The starting design was a 114-residue nanobody set against the strands and a helix of a DUF538 domain-containing protein from Pinidae.

Target: MALEIKQENNATLVQGEGALDKAIEVIESFGLPGGLLPLQDVYEAGIVEETGEVWIKMKGEVKHYFKKADKNCIYQPLISCKMEKKKMKDIKGVKAKDMLIWVPVNEIVVDDKEPPKVHFKSIGGLSRTFPVEYYARGE

Starting nanobody: DVQLQESGGGLVQAGGSLRLSCAASGSILSFKIVGWWRQAPGKEREFVARINAPVFITLADSVKGRFTISIDSAENTLALQMNRLKPEDTAVYYCFAQKGGDYWGQGTQVTVSS

Structure prediction before any mutation:
């Protein structure tokens, strides 16, 4: 299925093959590393540009090991967040394994330091920080 | 070099709908901007709708809620769906693309009668 970009209600929908590539380009345009989305079988992504709401739909869950960060993550078939410059907040559908338990990731922020760092935050206040290049595309 | 060709223009009664299409000689997804501008007789060309790479859609206030813009990569086309047309929408509609330089189509006439 080829890629379609269209407007539906207040959202821009991206459907078909290449939807993942567009989702990655979008998070990069907000200043986040594209490797945060090591996803498979993405068939739809959407954005409400006015509010920054974003979602991604996959056919099944994705488990991924980030080798440089030494972290296992699970992405549910529907993930969503609210995008801001250099930030994802109110994240749904993403968990990272920390201290032998699966911890929901609530917020991801790239800071303004040189070199920049990416910060992962849970609802419970757990925070982890890594170099941004650990999450470059293909990592 | 990029060539753009519009189609779908015509005469329609107020309240009606038309769908414009723009075919591109290069990949429609390769441009930083693709969109629609229009020019009524005696007026300057004005913005209607655009998609900024990768997916960001902007519509002119005068057409929000009535017009929608889309890309279909299989057909390699940019489309403008125009609903609830008004006589004020009468104009030549131009497809526009930007990639280093600016590229314009030849335009298609849309005429909305009372």
């Amino acid at each position: 299925m080829a890629l379609e970009i269209k407007q539906e209600n207040n959202a821009t929908l991206v459907q078909g093959e290449g939807a993942l590539d567009k989702a990655i380009e979008v998070i990069e345009s907000f200043g986040l590393p594209g490797g945060l989305l090591p996803l498979q079988d993405v068939y739809e992504a959407g954005i409400v540009e006015e509010t920054g709401e974003v979602w991604i739909k996959m056919k099944g869950e994705v488990k991924h090991y980030f080798k440089k960060a030494d972290k296992n993550c699970i992405y549910q078939p529907l993930i969503s967040c609210k995008m801001e410059k250099k930030k994802m907040k109110d994240i749904k559908g993403v968990k990272a394994k920390d201290m032998l338990i699966w911890v929901p990731v609530n917020e991801i922020v790239v800071d303004d330091k040189e070199p920049p760092k990416v910060h992962f935050k849970s609802i419970g206040g757990l925070s982890r920080t890594f170099p941004v290049e650990y999450y470059a595309r293909g990592e | 070099d990029v060539q753009l060709q519009e189609s779908g223009g015509g005469l329609v009664q107020a309240g009606g709908s038309l769908r414009l299409s723009c075919a591109a000689s290069g990949s429609i997804l390769s441009f930083k901007i693709v969109g629609w501008w229009r020019q009524a007789p005696g007026k300057e060309r004005e913005f209607v709708a655009r998609i900024n790479a990768p997916v960001f859609i902007t519509l002119a206030d005068s057409v929000k809620g009535r017009f929608t813009i889309s890309i279909d990569s299989a057909e390699n086309t940019l489309a403008l769906q125009m609903n609830r047309l008004k006589p004020e929408d009468t104009a030549v509609y131009y497809c526009f693309a930007q990639k280093g330089g600016d590229y314009w189509g030849q335009g298609t006439q849309v005429t909305v009668s009372s």

Residues are numbered sequentially, not by an antibody scheme. In the binder's CDR2 loop, Pro54 and Phe56 rested on the target helix, Val55 lay between helix and strands, and Ile57 met the strands. Framework residues Ile71 and Ser73 made backbone hydrogen bonds with target Ile5 and Leu3, respectively, and Leu29 of CDR1 also touched target Leu3. All structures and outcomes here were computed, not measured.

## Variant 1

In the computational screen, tyrosine in place of Leu29 with lysine in place of Ile57 was predicted to weaken binding greatly. The original side chains had lain against target Leu3 and against target Gln7 and Thr12, respectively. No reliable binding arrangement emerged, and either added bulk or added charge could have been responsible.

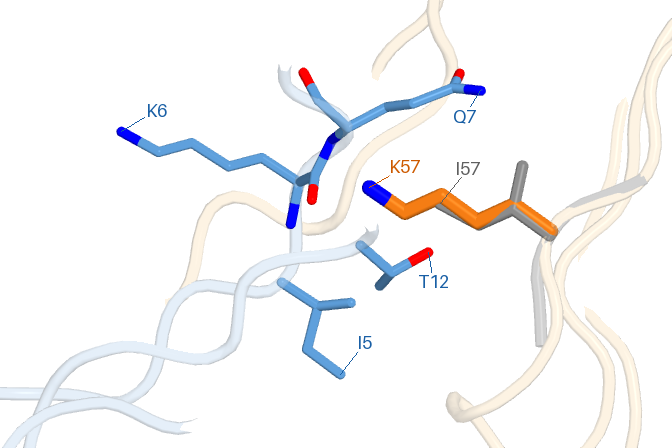
Lysine (orange) in place of Ile57 (gray), overlaid on the earlier pose beside target Ile5, Lys6, Gln7 and Thr12 (blue). Here and below, any dashes link polar atoms that lie close in one sampled model; a bond that most other predictions lack is treated as absent in the text.

## Variant 2

With isoleucine in place of Val34, the nanobody was expected to bind more tightly. This CDR1 position had no persistent target contact before or after, so contacts did not explain the gain. The variant became the working design.

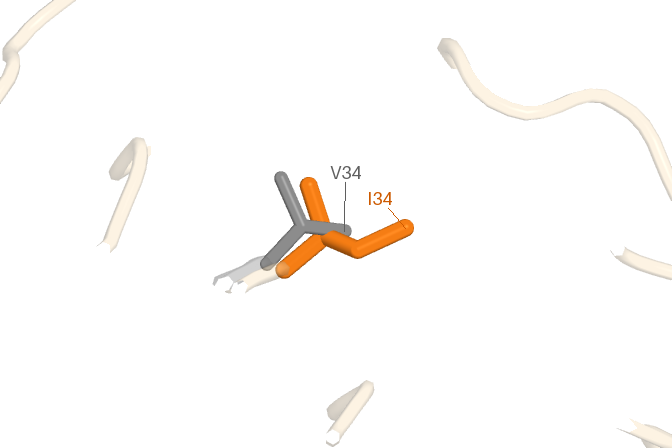
Isoleucine in place of Val34, with no target residue near enough to draw.

## Variant 3

Given phenylalanine in place of Pro54, the nanobody was modelled as binding far worse. Proline had nestled against target Glu25 and Val26, with a backbone hydrogen bond to target Lys22. The variant could not be placed confidently, perhaps because the loop needed proline's compact, rigid ring.

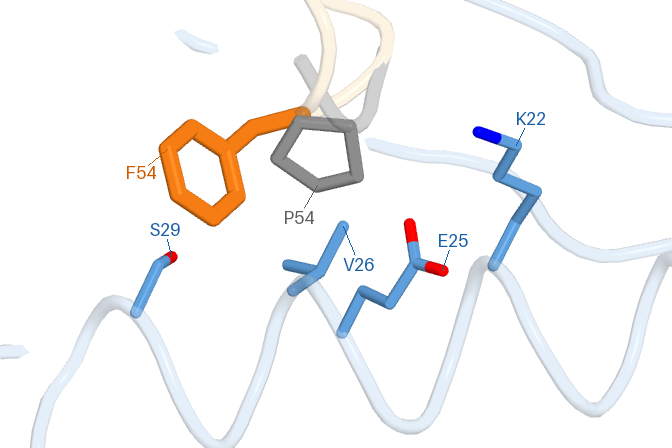
Phenylalanine in place of Pro54, beside target Lys22, Glu25, Val26 and Ser29.

## Variant 4

Prediction put aspartate in place of Leu59 far below the working design. This CDR2 leucine had only grazed target Gln7, yet with aspartate the whole arrangement became uncertain. So marginal a contact did not account for the loss.

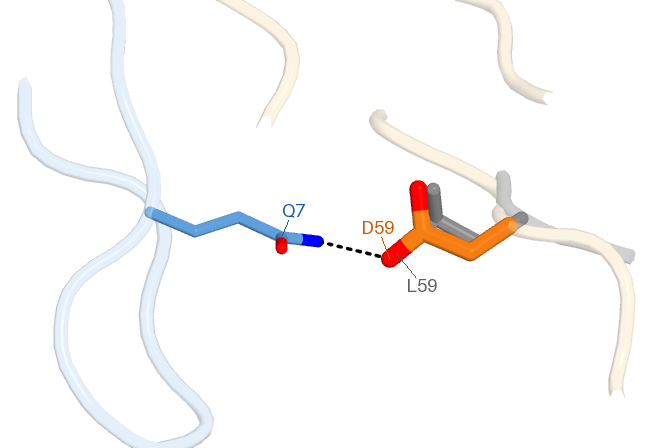
Aspartate in place of Leu59, near target Gln7.

## Variant 5

Isoleucine in place of Leu29 with lysine in place of Leu59 was predicted to weaken binding. Ile29 still met target Leu3 and added a backbone hydrogen bond to target Lys22, while Lys59 brushed target Gln7 as leucine had. These contacts left the decline unexplained.

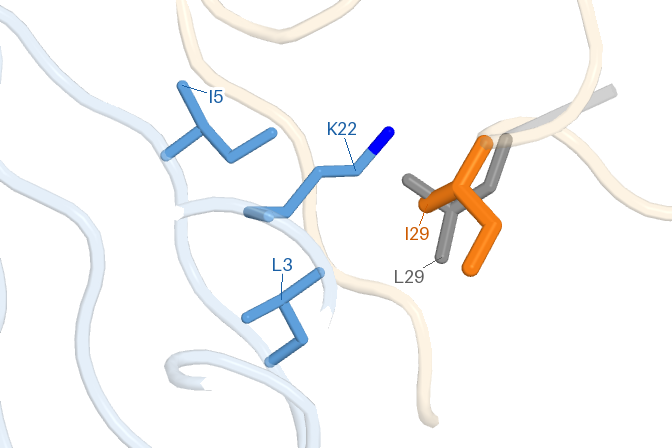
Isoleucine in place of Leu29, beside target Leu3, Ile5 and Lys22.

## Variant 6

With arginine in place of Pro54 and threonine in place of Leu59, the nanobody was expected to bind much less tightly. No dependable complex was obtained. Losing proline's fit against the target helix was a plausible cause, although the threonine may also have contributed.

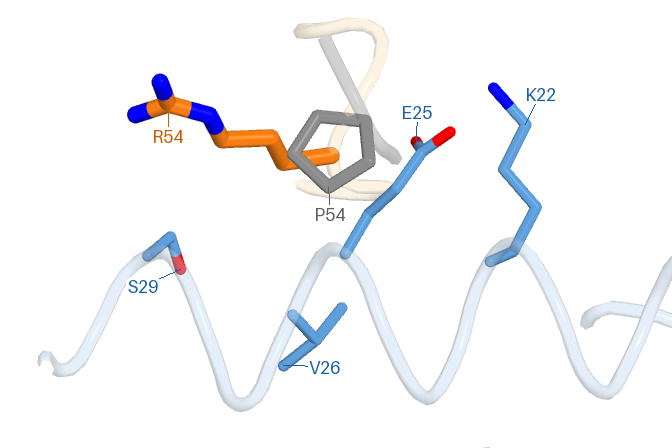
Arginine in place of Pro54, beside target Lys22, Glu25, Val26 and Ser29.

## Variant 7

Given isoleucine in place of Val55 and methionine in place of Leu59, the nanobody was modelled as binding better. Ile55 retained valine's contacts with target Ile5, Val14 and Lys22 and also reached target Thr12 and Val26, suggesting that its extra carbon filled a largely nonpolar recess. Met59 only skimmed target Gln7, which gained packing from binder Thr68 and a backbone hydrogen bond with binder Ile69. Neither mutation could be credited alone, and both entered the working design.

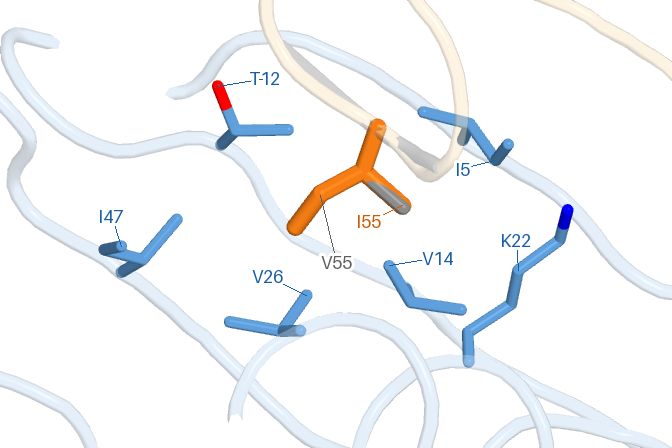
Isoleucine in place of Val55, among target Ile5, Thr12, Val14, Lys22 and Val26.

## Variant 8

Lysine in place of Ile55 with asparagine in place of Phe56 ranked far below the working design in predicted binding. Both original side chains had touched target Val26, and Phe56 also met target Glu49. The variant had no trustworthy placement, possibly because polar groups shed water at a cost that nonpolar surfaces cannot repay.

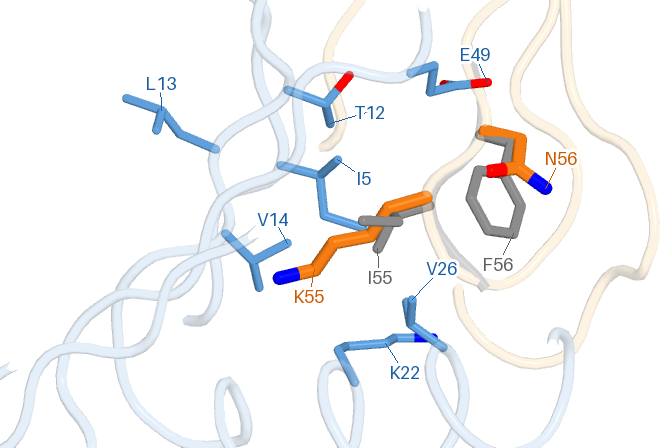
Lysine in place of Ile55 and asparagine in place of Phe56, overlaid on the earlier pose near target Val14, Val26 and Glu49.

## Variant 9

Tyrosine in place of Phe56 with asparagine in place of Ile57 was predicted to weaken binding sharply. In the working design, Ile57 lay against target Gln7 and Thr12 and made a backbone hydrogen bond to target Glu49. Both mutations added polarity at packing positions, which may explain why no convincing complex emerged.

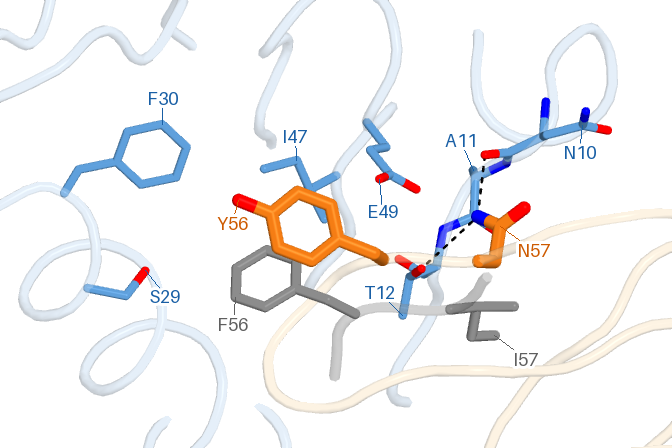
Tyrosine in place of Phe56 and asparagine in place of Ile57, near target Thr12, Phe30, Ile47 and Glu49.

## Variant 10

With proline in place of Phe56 and arginine in place of Ile57, the nanobody was expected to bind far less tightly. Its position on the target became uncertain. Proline removed the aromatic ring from target Val26 and may have distorted the loop, while arginine may have fitted poorly against the strands.

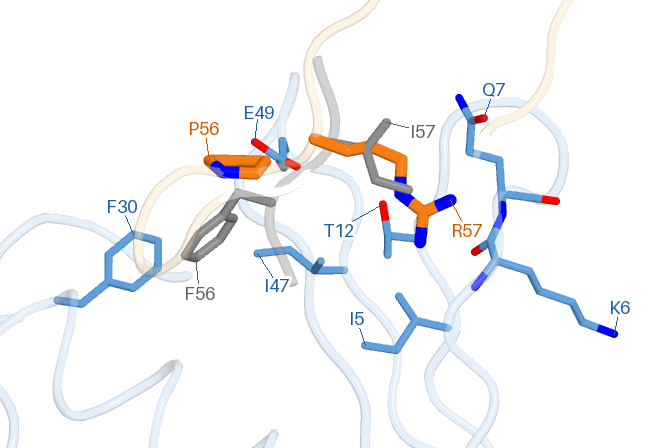
Proline in place of Phe56 and arginine in place of Ile57, overlaid on the earlier pose near target Gln7, Thr12, Phe30 and Glu49.

## Variant 11

Given histidine in place of Ile57, the nanobody was modelled as binding much worse. Histidine still touched target Gln7, but exchanged packing on target Thr12 for a hydrogen bond and lost the backbone bond to target Glu49. Binder Phe56 also left target Val26. New contacts, including those of binder Ile55 and Phe56 with target Ile47, apparently did not compensate.

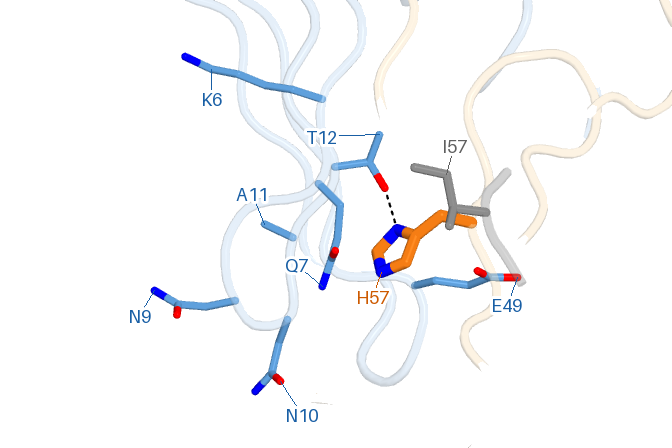
Histidine in place of Ile57, beside target Gln7, Thr12 and Glu49.

## Variant 12

Prediction put threonine in place of Ile57 far below the working design. Threonine preserved isoleucine's contacts and added a hydrogen bond to target Thr12. However, binder Pro54 lost its bond to target Lys22, binder Thr68 left target Gln7, and binder Ile69 bonded differently to that glutamine. The smaller, polar side chain may have unsettled the wider interface.

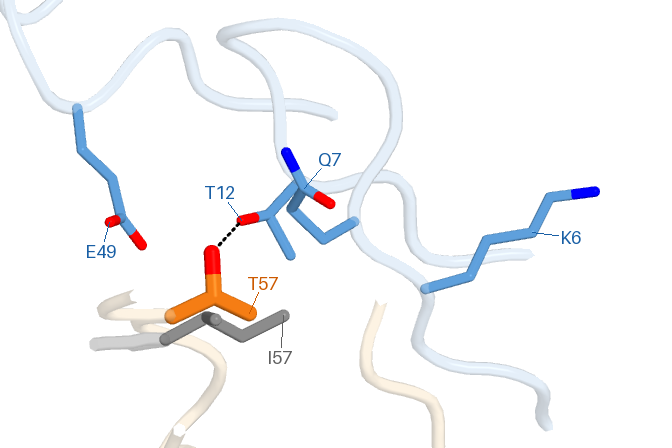
Threonine in place of Ile57, beside target Lys6, Gln7, Thr12 and Glu49.

## Variant 13

Phenylalanine in place of Ile55 was predicted to weaken binding greatly. The ring kept all of isoleucine's partners and reached target Ile47. Binder Phe56 and Ile57 also gained contacts, while binder Thr68 parted from target Gln7. The broader contact may have reflected an overfilled recess.

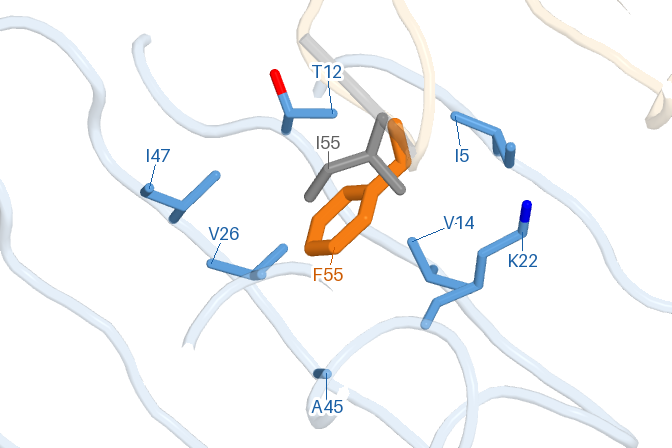
Phenylalanine in place of Ile55, among target Ile5, Val14, Val26 and Ile47.

## Variant 14

With leucine in place of Ile55 and glutamine in place of Phe56, the nanobody was expected to bind much less tightly. No reliable arrangement was found. Altered branching in the recess, loss of aromatic packing on target Val26, or both could have been the cause.

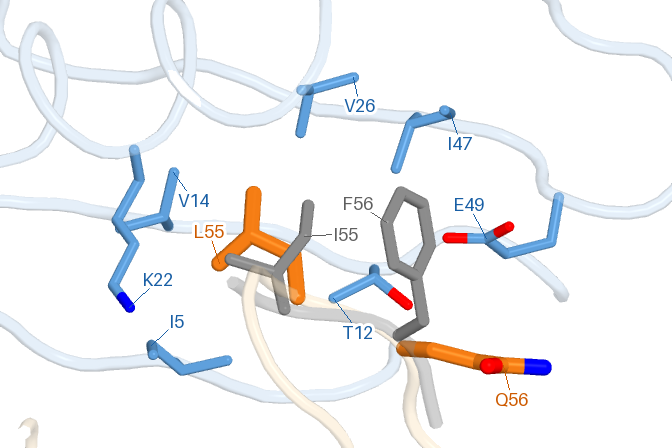
Leucine in place of Ile55 and glutamine in place of Phe56, near target Ile5, Val14, Val26 and Glu49.

## Variant 15

Given tyrosine in place of Pro54, the nanobody was modelled as binding far worse. As with phenylalanine, it could not be positioned with confidence, again suggesting that an aromatic side chain was a poor substitute for proline against target Glu25 and Val26.

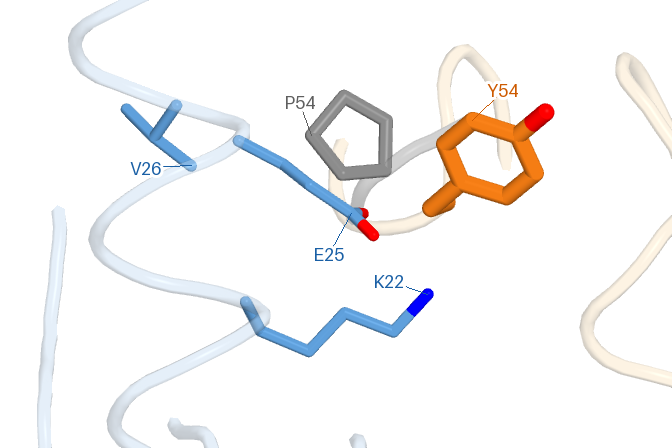
Tyrosine in place of Pro54, beside target Lys22, Glu25 and Val26.

## The final design

The best design overall was variant 7, carrying isoleucine in place of both Val34 and Val55, and methionine in place of Leu59. It was predicted to bind far better than the starting nanobody, through a confidently modelled interface.

Final nanobody: DVQLQESGGGLVQAGGSLRLSCAASGSILSFKIIGWWRQAPGKEREFVARINAPIFITMADSVKGRFTISIDSAENTLALQMNRLKPEDTAVYYCFAQKGGDYWGQGTQVTVSS

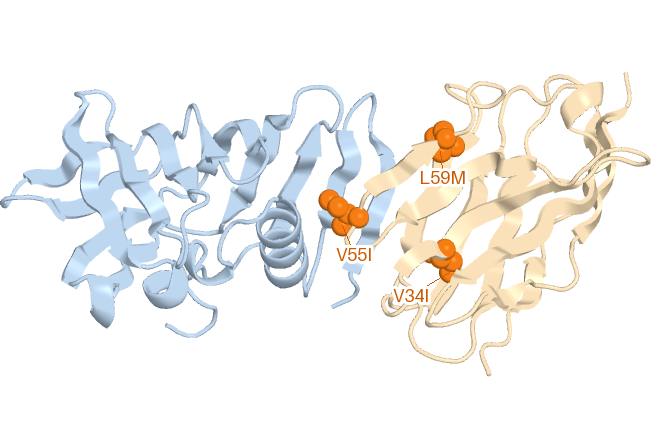
The final complex, with the target pale blue, the binder pale orange and the mutated side chains as orange spheres.

The predictions favored a nonpolar, closely fitted CDR2: proline at binder position 54 against the helix, isoleucine at 55 in the recess, phenylalanine at 56 over target Val26, and isoleucine at 57 against target Gln7 and Thr12. Phe56 was never changed alone, so its case was less certain. Binder Ile69, Ile71 and Ser73 held the target strand through backbone hydrogen bonds, with binder Leu29 packing alongside. Outside this core, isoleucine was favored at binder position 34, and methionine was accommodated at 59.

The predictions disfavored replacing binder Pro54, aromatic bulk at 55, polar or charged side chains across 55 to 57, and aspartate at 59. On this target, a snug nonpolar fit appeared to matter more than additional contacts or hydrogen bonds.